# Editing a minibinder against a Silvanigrellales acyltransferase

The target is acyl-[acyl-carrier-protein]--UDP-N-acetylglucosamine O-acyltransferase from Silvanigrellales: MTLSSVQIHPTAIIEQGAEIDVGVEIGAYVIIGKHVKIGKNTRIHAHALINGHTFIGEENEVYSYAAVGNPPQDLKYKGEPTVLEIGTRNIIREFTTLQPGTVQGGGKTTIGNENLFMAYTHVAHDCTVGNQNILANGVQLAGHVTIHNMTVLGGLSAVHQFVHIGDMAMLAGGSLTVKDIPPYCMSEGGRAILRGLNMEGMRRRNISTEVRNAIKNAYKIFFYQGHPTTEAALEAIGSLMSFPEVEKFAHFIRDSKRGVAHPHTFHSKLSSLE

The starting design is a 78-residue minibinder: DDFEDDDDIFDEMMRLKSELEDLAEELLERNGGRLSRRQRRAVRRAERLFREAIDNDIFSPDILRRFRAAIAAVRRAL

Computed backbone of the complex, before any changes:
């Protein structure tokens, strides 16, 4: 019941079957497919395309020329009604491509809340993107990628399929990672290696000095103390495991199926100096 | 440099360690996979300073200054 809550530009094409909730604004030349559902107060700017079995939550901003829900680029996709789910308060900038899942990958791509997808970003099929992430201009996620929370992926970076990026991790601009990036880590390169910890990001998220010191010590144990196995490093963590943040860090590394990135070392070459 | 706490010094030392590794790789590429005695000493000195900081949990302005100087010596050996 509010004329202001139905603000659909006359040039927009909304296919029969689409569900548009109250307070949604739809700009000029927008196309909304018949299986789309859009939650309250979401704004769809001019020239955006929303298609497929796409569910967009509340208070999102979808900018011009974004293509949301077009078919997966996976060659095994045969037109199945797989899903793209998008949470709330996301900002999806110009020329972003967000694609649904595949039957082989579990049927859906999931995007959480309060993410920023800058222009030209790509989220491939079967990805899971958590909350409060920043994907800068031109970031490319391959299929089956999992982005946890509060990450920063720098412009023009790329993430190989099946890779996991942990909470508050940072991938520098122009990097390509083929390995998992542990929580709180700073990474760079193509192929990306660990460059240290994202201390600034942790401070911005109000992680205390005591906790940051514990994470720093865990990082040194895993990557600089020379333990022969992950299990040995886990044992060396000892009482630091009482910090939930350290537990998250350690278990991410333990559970990684692709292995995690490491700091670069030349010890095979440099050790010949001995 | 004017880093105010151990966290900033830690981050900068990790960045510099990566720079050292890039320099060492460049030295090896220029020399066909081998380092001269002078180059090896420079790299080893820098690596020892970094290991000292890690092993003793020392991230102070003094250790940072010394590490920077050691890396500068590696760069001069290019």
């Amino acid at each position: 019941m509010t004329l202001s809550s139905v603000q659909i530009h006359p040039t927009a094409i909304i296919e029969q079957g689409a569900e548009i909730d109250v307070g949604v604004e739809i700009g000029a030349y927008v196309i909304i497919g018949k299986h789309v559902k859009i939650g309250k107060n979401t704004r769809i700017h001019a020239h955006a395309l929303i298609n497929g079995h796409t569910f967009i939550g509340e208070e999102n901003e979808v900018y011009s020329y974004a293509a949301v829900g077009n078919p997966p680029q996976d060659l095994k996709y045969k037109g199945e009604p797989t899903v793209l789910e998008i949470g709330t308060r996301n900002i999806i900038r110009e020329f972003t491509t967000l694609q649904p899942g595949t039957v082989q990958g579990g049927g859906k791509t999931t995007i959480g809340n309060e993410n920023l997808f800058m222009a030209y970003t790509h989220v491939a099929h079967d990805c899971t993107v958590g909350n409060q992430n920043i994907l800068a201009n031109g970031v490319q996620l391959a299929g089956h990628v999992t982005i946890h929370n509060m990450t920063v992926l720098g412009g023009l970076s790329a993430v190989h399929q099946f890779v996991h990026i942990g909470d508050m991790a940072m991938l520098a601009g122009g990097s390509l990672t083929v390995k998992d990036i542990p929580p709180y880590c700073m990474s760079e390169g193509g192929r990306a290696i660990l460059r240290g910890l994202n201390m600034e990001g942790m401070r911005r998220r109000n992680i205390s000095t005591e906790v940051r010191n514990a994470i720093k010590n865990a990082y040194k144990i895993f990557f600089y103390q020379g333990h022969p196995t992950t299990e040995a490093a886990l044992e060396a963590i000892g009482s630091l495991m009482s910090f939930p943040e350290v537990e998250k860090f350690a278990h991410f590394i333990r559970d990684s199926k692709r292995g995690v990135a490491h700091p670069h070392t030349f010890h095979s070459k440099l050790s010949s100096l001995e | 440099d004017d880093f105010e706490d151990d966290d900033d010094i830690f981050d900068e030392m990790m960045r510099l360690k990566s720079e050292l590794e890039d320099l060492a790789e460049e030295l090896l590429e220029r020399n066909g996979g081998r380092l001269s005695r002078r180059q090896r000493r420079a790299v080893r000195r820098a690596e020892r300073l970094f290991r000292e900081a890690i092993d003793n949990d020392i991230f102070s302005p003094d250790i940072l200054r010394r590490f920077r100087a050691a890396i500068a010596a590696v760069r001069r050996a290019l």

At one end of the site, binder Asp7 and Asp8 face a basic cluster formed by target Arg203, Arg212 and Lys216. In the middle, the binder's first helix runs past target Gly196, Leu197, Met199, Tyr219 and Tyr224, then continues toward the target's C-terminal stretch around His264 and Phe266. The second helix lies alongside, reaching from target Glu274 back to Lys220.

All structures and outcomes here are computed rather than measured, with each effect coming from a comparison of predicted interfaces. Each mutant is made from the baseline, the leading design at that point.

## 1. Arg44Met + Asp57Tyr

Binder Arg44, on the second helix, forms a salt bridge with target Glu274, and Asp57, in the following loop, forms one with target Lys220. The mutant is inferior by the score and is dropped. It cannot be placed reliably on the target, so there are no contacts to show which edit is responsible.

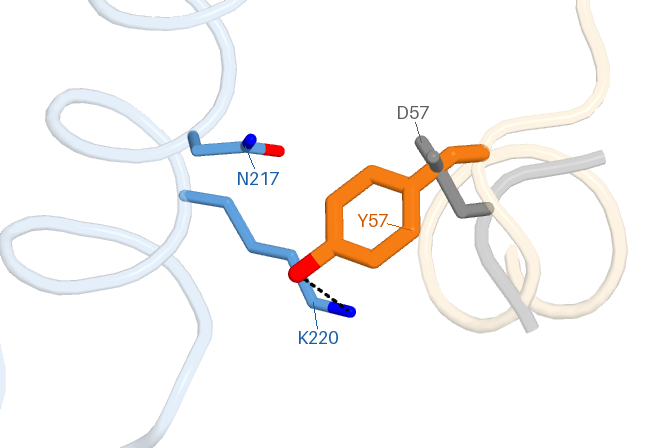
Asp57Tyr is shown near target Asn217 and Lys220, with the old side chain gray, the new one orange and target residues blue. These views use one predicted model apiece and draw its polar contacts as dashes; the description keeps to bonds found in a majority of the models.

## 2. Asp7Glu + Phe10Asp

On the binder's first helix, Asp7 pairs with the basic cluster, while Phe10 nestles among target Leu197, Met199, Lys216, Tyr219 and Lys220. Predicted affinity decreases, and the baseline stands. No dependable binding mode emerges. Putting a carboxylate in the ring's largely nonpolar surroundings is a plausible cost, though the longer acid at position 7 may contribute.

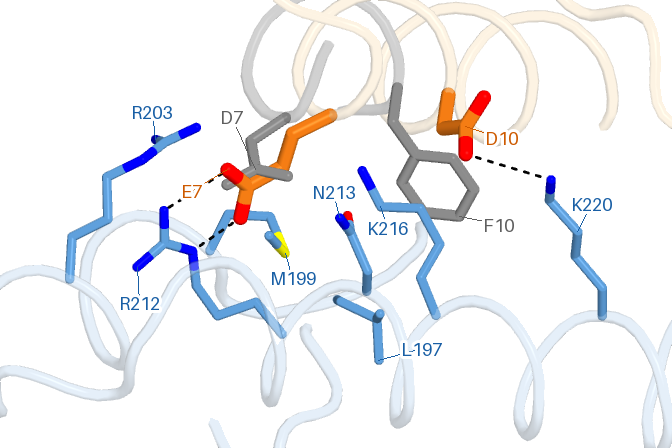
Asp7Glu + Phe10Asp is shown with target Leu197, Met199, Arg203, Arg212 and Lys216.

## 3. Glu47Asp

Binder Glu47, on the second helix, has no consistent partner on the target. Shortening it leaves predicted affinity about the same, and the edit is not kept. Asp47 touches target Leu270, but binder Ala24 leaves target Phe266 and binder Arg44 loses its salt bridge, so gain and losses may cancel.

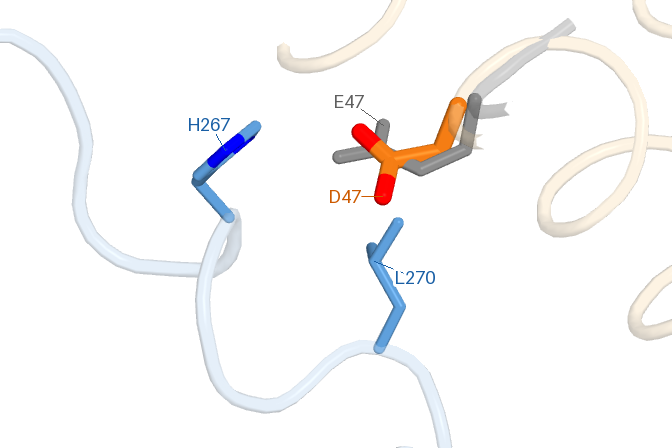
Glu47Asp is shown beside target His267 and Leu270.

## 4. Asp57Asn

This edit neutralizes the binder loop residue that pairs with target Lys220. The mutant is level with the baseline by the score and is not adopted. Its placement is uncertain, so the result only hints that the charge is dispensable.

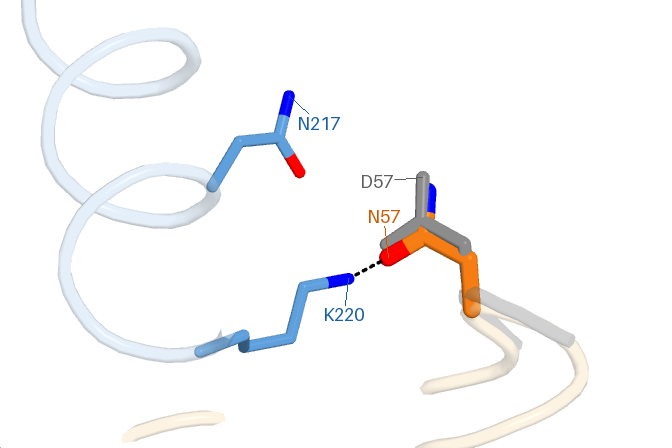
Asp57Asn is shown near target Asn217 and Lys220.

## 5. Asp11Asn

Binder Asp11, on the first helix, rests against target Met199. With the amide in its place, predicted affinity increases greatly, and this mutant becomes the baseline.

Asn11 hydrogen-bonds to the backbone of target Leu197, and binder Phe59 comes into contact with target Lys220. Unlike a carboxylate, an amide can donate a hydrogen bond, and it costs less to bury. That probably explains why so small a change suits this stretch of main chain.

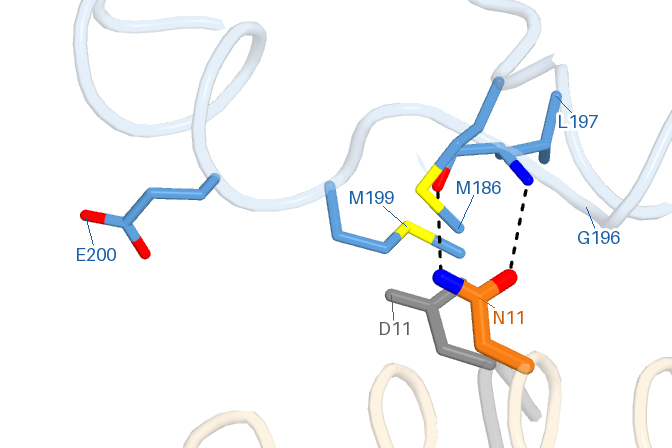
Asp11Asn is shown with target Gly196, Leu197, Met199 and Glu200.

## 6. Phe10Tyr + Lys17His

Binder Phe10 fills the pocket running from target Leu197 to Tyr219 and Lys220, while Lys17, two turns along the helix, only grazes target Tyr224. The mutant is far inferior by the score and is discarded.

Tyr10 keeps target Leu197, Met199 and Lys216 but loses Tyr219 and Lys220, and His17 meets target Phe266. Binder Met14 and Phe59 also lose touch with target Tyr219 and Lys220, respectively. The added hydroxyl may displace the ring, although His17 could share the blame.

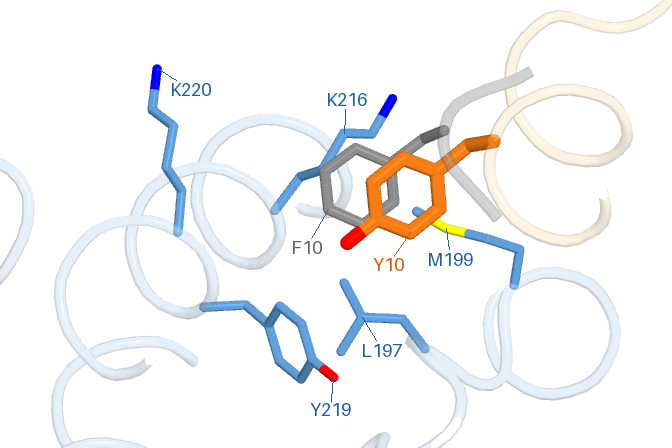
Phe10Tyr is shown among target Leu197, Met199, Lys216, Tyr219 and Lys220.

## 7. Met14Trp

Binder Met14, midway along the first helix, lies against target Gly196, Tyr219 and Tyr224. Predicted affinity decreases, so methionine stays.

Trp14 retains both tyrosines and reaches target Pro263, but gives up Gly196. Binder Asp55 gains a hydrogen bond to target Tyr224, while binder Phe59 leaves target Lys220. The rigid indole probably fits this space less well than a flexible chain.

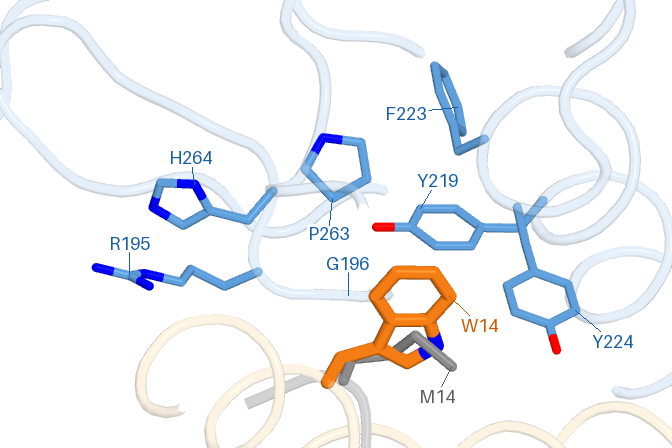
Met14Trp is shown with target Gly196, Tyr219, Tyr224 and Pro263.

## 8. Arg40Met

Binder Arg40, early in the second helix, just brushes target Leu273. Predicted affinity is essentially unchanged, and the baseline stands. Met40 makes fuller contact with that leucine, but nonpolar contact at this rim appears to be worth little.

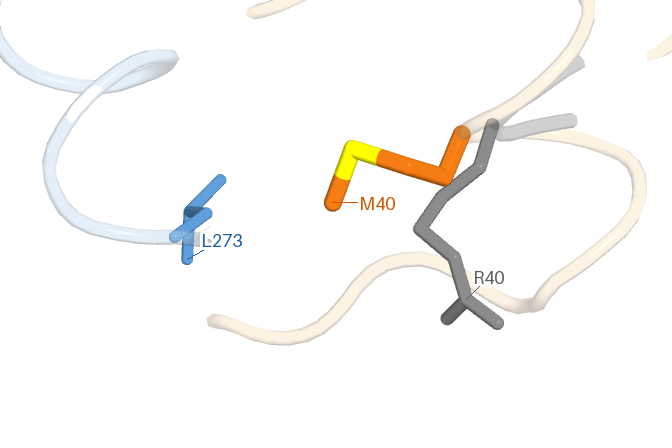
Arg40Met is shown next to target Leu273.

## 9. Leu28Phe + Arg44Val

Binder Leu28, late in the first helix, leans on target Lys269, and binder Arg44 now has only glancing contact with target Glu274. By the score the mutant roughly ties the baseline, and neither edit is kept.

Phe28 switches to target Leu273, Val44 has no steady partner, and binder Glu25 gains a hydrogen bond to target His264. This looks like an even trade among peripheral contacts.

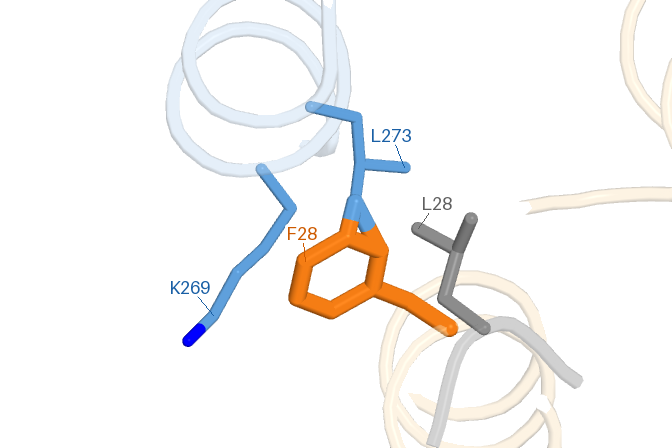
Leu28Phe is shown with target Lys269 and Leu273.

## 10. Asn11Leu + Leu28Gln + Val43Asn

Binder Asn11 bonds to the backbone of target Leu197, Leu28 contacts target Lys269, and Val43, on the second helix, lightly touches target Leu270. Predicted affinity decreases sharply, and all three edits are dropped.

The prediction yields no trustworthy arrangement of the complex. A leucine side chain cannot make Asn11's hydrogen bond, which is one likely cost, but two nonpolar positions turn polar at the same time and the effects cannot be separated.

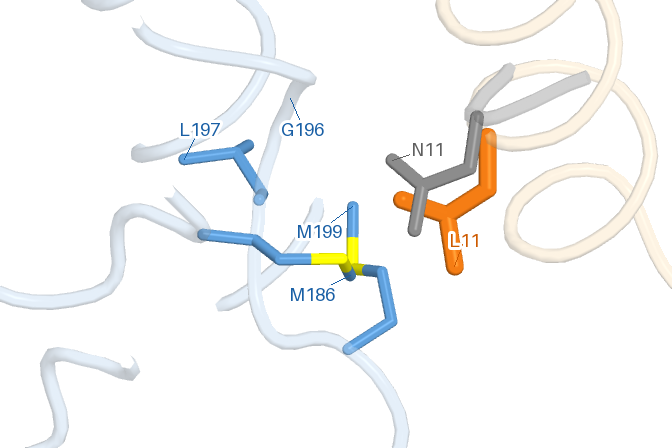
Asn11Leu is shown with target Met186, Gly196, Leu197 and Met199.

## 11. Phe10Ile

The ring of binder Phe10 spans target Leu197, Met199, Lys216, Tyr219 and Lys220. Isoleucine is far inferior by the score, so phenylalanine remains. The binder no longer has a well-defined position on the target. Hydrophobicity alone seems insufficient here, presumably because a shorter, branched side chain cannot fill the space as a flat ring does.

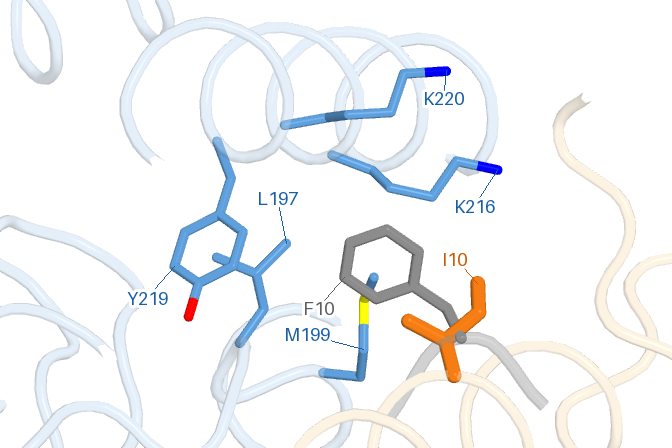
Phe10Ile is shown among target Leu197, Met199, Lys216, Tyr219 and Lys220.

## 12. Glu21Ala

Binder Glu21, on the first helix, lies against target His264, Thr265 and Phe266 and hydrogen-bonds to the Thr265 backbone. The mutant is superior by the score and becomes the baseline.

Ala21 gives up that bond yet touches the same residues. Binder Glu25 gains a hydrogen bond to target His264, while binder Met14 slips off target Gly196. Partly burying the glutamate may have cost more than its hydrogen bond returned.

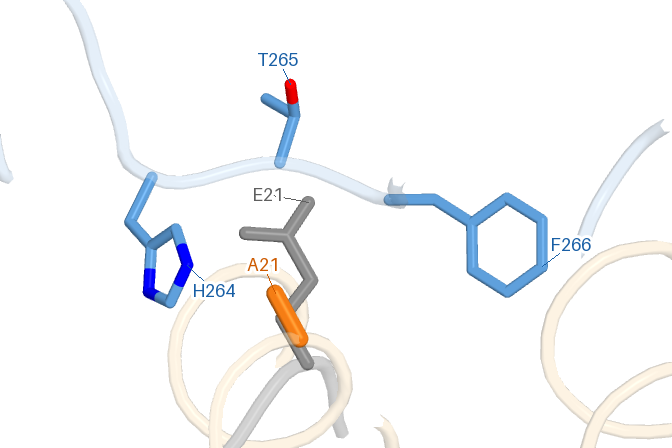
Glu21Ala is shown against target His264, Thr265 and Phe266.

## 13. Val43Ile

Binder Val43 sits against target Leu270 in this baseline. Adding a carbon makes no real difference to predicted affinity, and valine stays. Ile43 meets the same leucine and binder Arg44 loses touch with target Glu274, so the extra bulk apparently finds nothing useful to fill.

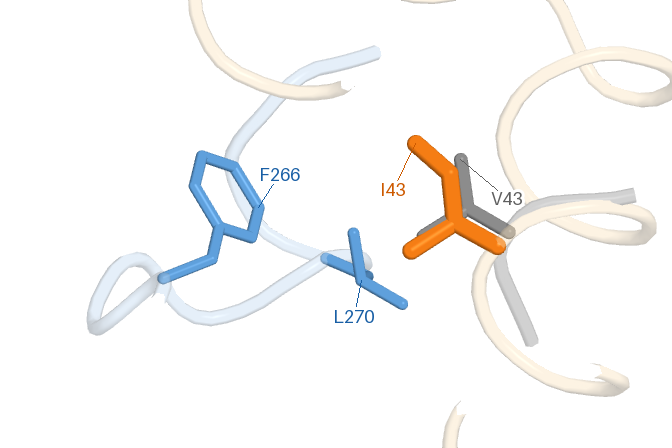
Val43Ile is shown with target Phe266 and Leu270.

## 14. Ser18Asn + Glu47Asp + Asp57Asn

Binder Ser18, on the first helix, hydrogen-bonds to the backbone of target His264. Binder Glu47 skims target Phe266, and binder Asp57 pairs with target Lys220. Predicted affinity increases, and all three edits enter the baseline.

Asn18 bridges the backbones of target Leu194 and His264 and contacts Ile193. Asp47 settles against target Phe266, and Asn57 holds target Lys220 through a hydrogen bond. Binder Asn11 and Met14 both gain contact with target Gly196.

Since Glu47Asp and Asp57Asn were each neutral alone, the Asn18 bridge is an attractive explanation. Those tests used an earlier baseline, however, so the gain can be assigned only to the combination.

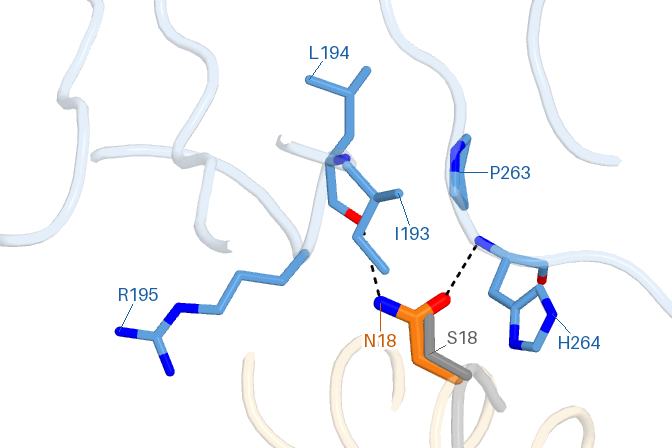
Ser18Asn is shown with target Ile193, Leu194 and His264.

## 15. Leu20Phe + Arg51Tyr

Binder Leu20, on the first helix, contacts target Phe266, while Arg51, on the second, scarcely reaches target Glu274. This mutant is superior by the score, and both edits are carried forward.

Phe20 only brushes target Thr265 and Phe266. Tyr51 lies against target Tyr224 and His267 and hydrogen-bonds to the Tyr224 backbone, and binder Lys17 gains a bond to the backbone of target Thr265. Tyrosine's ring and hydroxyl plausibly suit this spot, but Phe20 could help indirectly, and neither edit is tested alone.

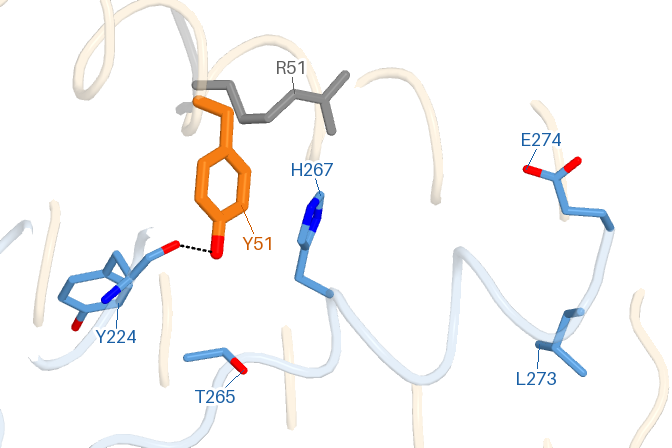
Arg51Tyr is shown with target Tyr224, His267 and Glu274.

## 16. Met14Phe

Binder Met14 again touches target Gly196, Tyr219 and Tyr224. With phenylalanine, predicted affinity decreases steeply, and the baseline is retained.

Phe14 keeps the tyrosines and reaches target Lys220 but loses Gly196. A close approach of like charges, binder Arg15 and target Arg195, disappears without rescuing the mutant. As with tryptophan, a rigid ring probably fits poorly. Losing Gly196 is unlikely to be the whole reason, since Glu21Ala also lost that contact.

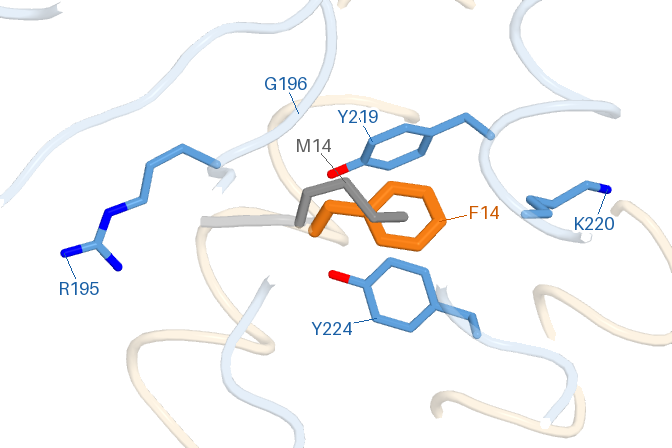
Met14Phe is shown with target Gly196, Tyr219, Lys220 and Tyr224.

## The final design and what the target favors

The best design overall is mutant 15: DDFEDDDDIFNEMMRLKNEFADLAEELLERNGGRLSRRQRRAVRRADRLFYEAIDNNIFSPDILRRFRAAIAAVRRAL

It carries Asp11Asn + Ser18Asn + Leu20Phe + Glu21Ala + Glu47Asp + Arg51Tyr + Asp57Asn. It is far superior to the start by the score, and its interface is predicted with confidence.

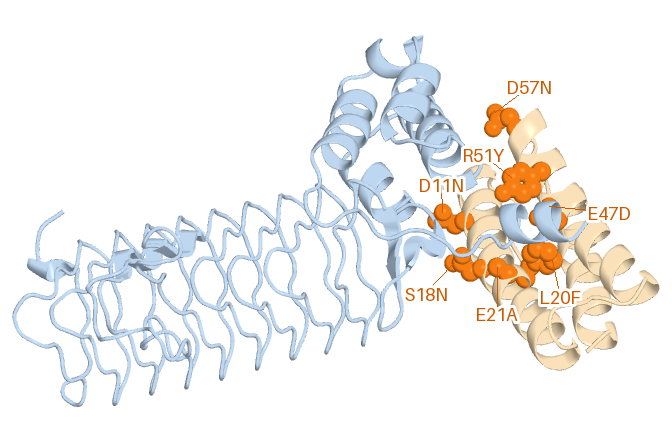
The final complex is shown with the target pale blue, the binder pale orange and side chains that differ from the start as orange spheres.

The predictions favor a core on the binder's first helix: phenylalanine at 10 between target Leu197 and Tyr219, a neutral amide at 11 for the Leu197 backbone, flexible methionine at 14, and a small side chain at 21 against target His264 and Thr265. Binder Asp5, Asp7 and Asp8 complement the basic cluster, though their individual worth is untested.

They also favor neutral side chains that reach the target's main chain. Binder Asn11 is the clearest case, while Asn18 and Tyr51 make similar bonds within favorable combinations. Modest nonpolar changes at binder positions 28, 40, 43 and 44 make little difference, and position 57 does not appear to need a charge.

The changes to avoid, by these predictions, are trading the ring at binder position 10 for a branched chain, putting a large aromatic at 14, and restoring the acids at 11 or 21. Tyrosine or aspartate at 10 and leucine at 11 are also suspect, although each was tried only alongside other edits.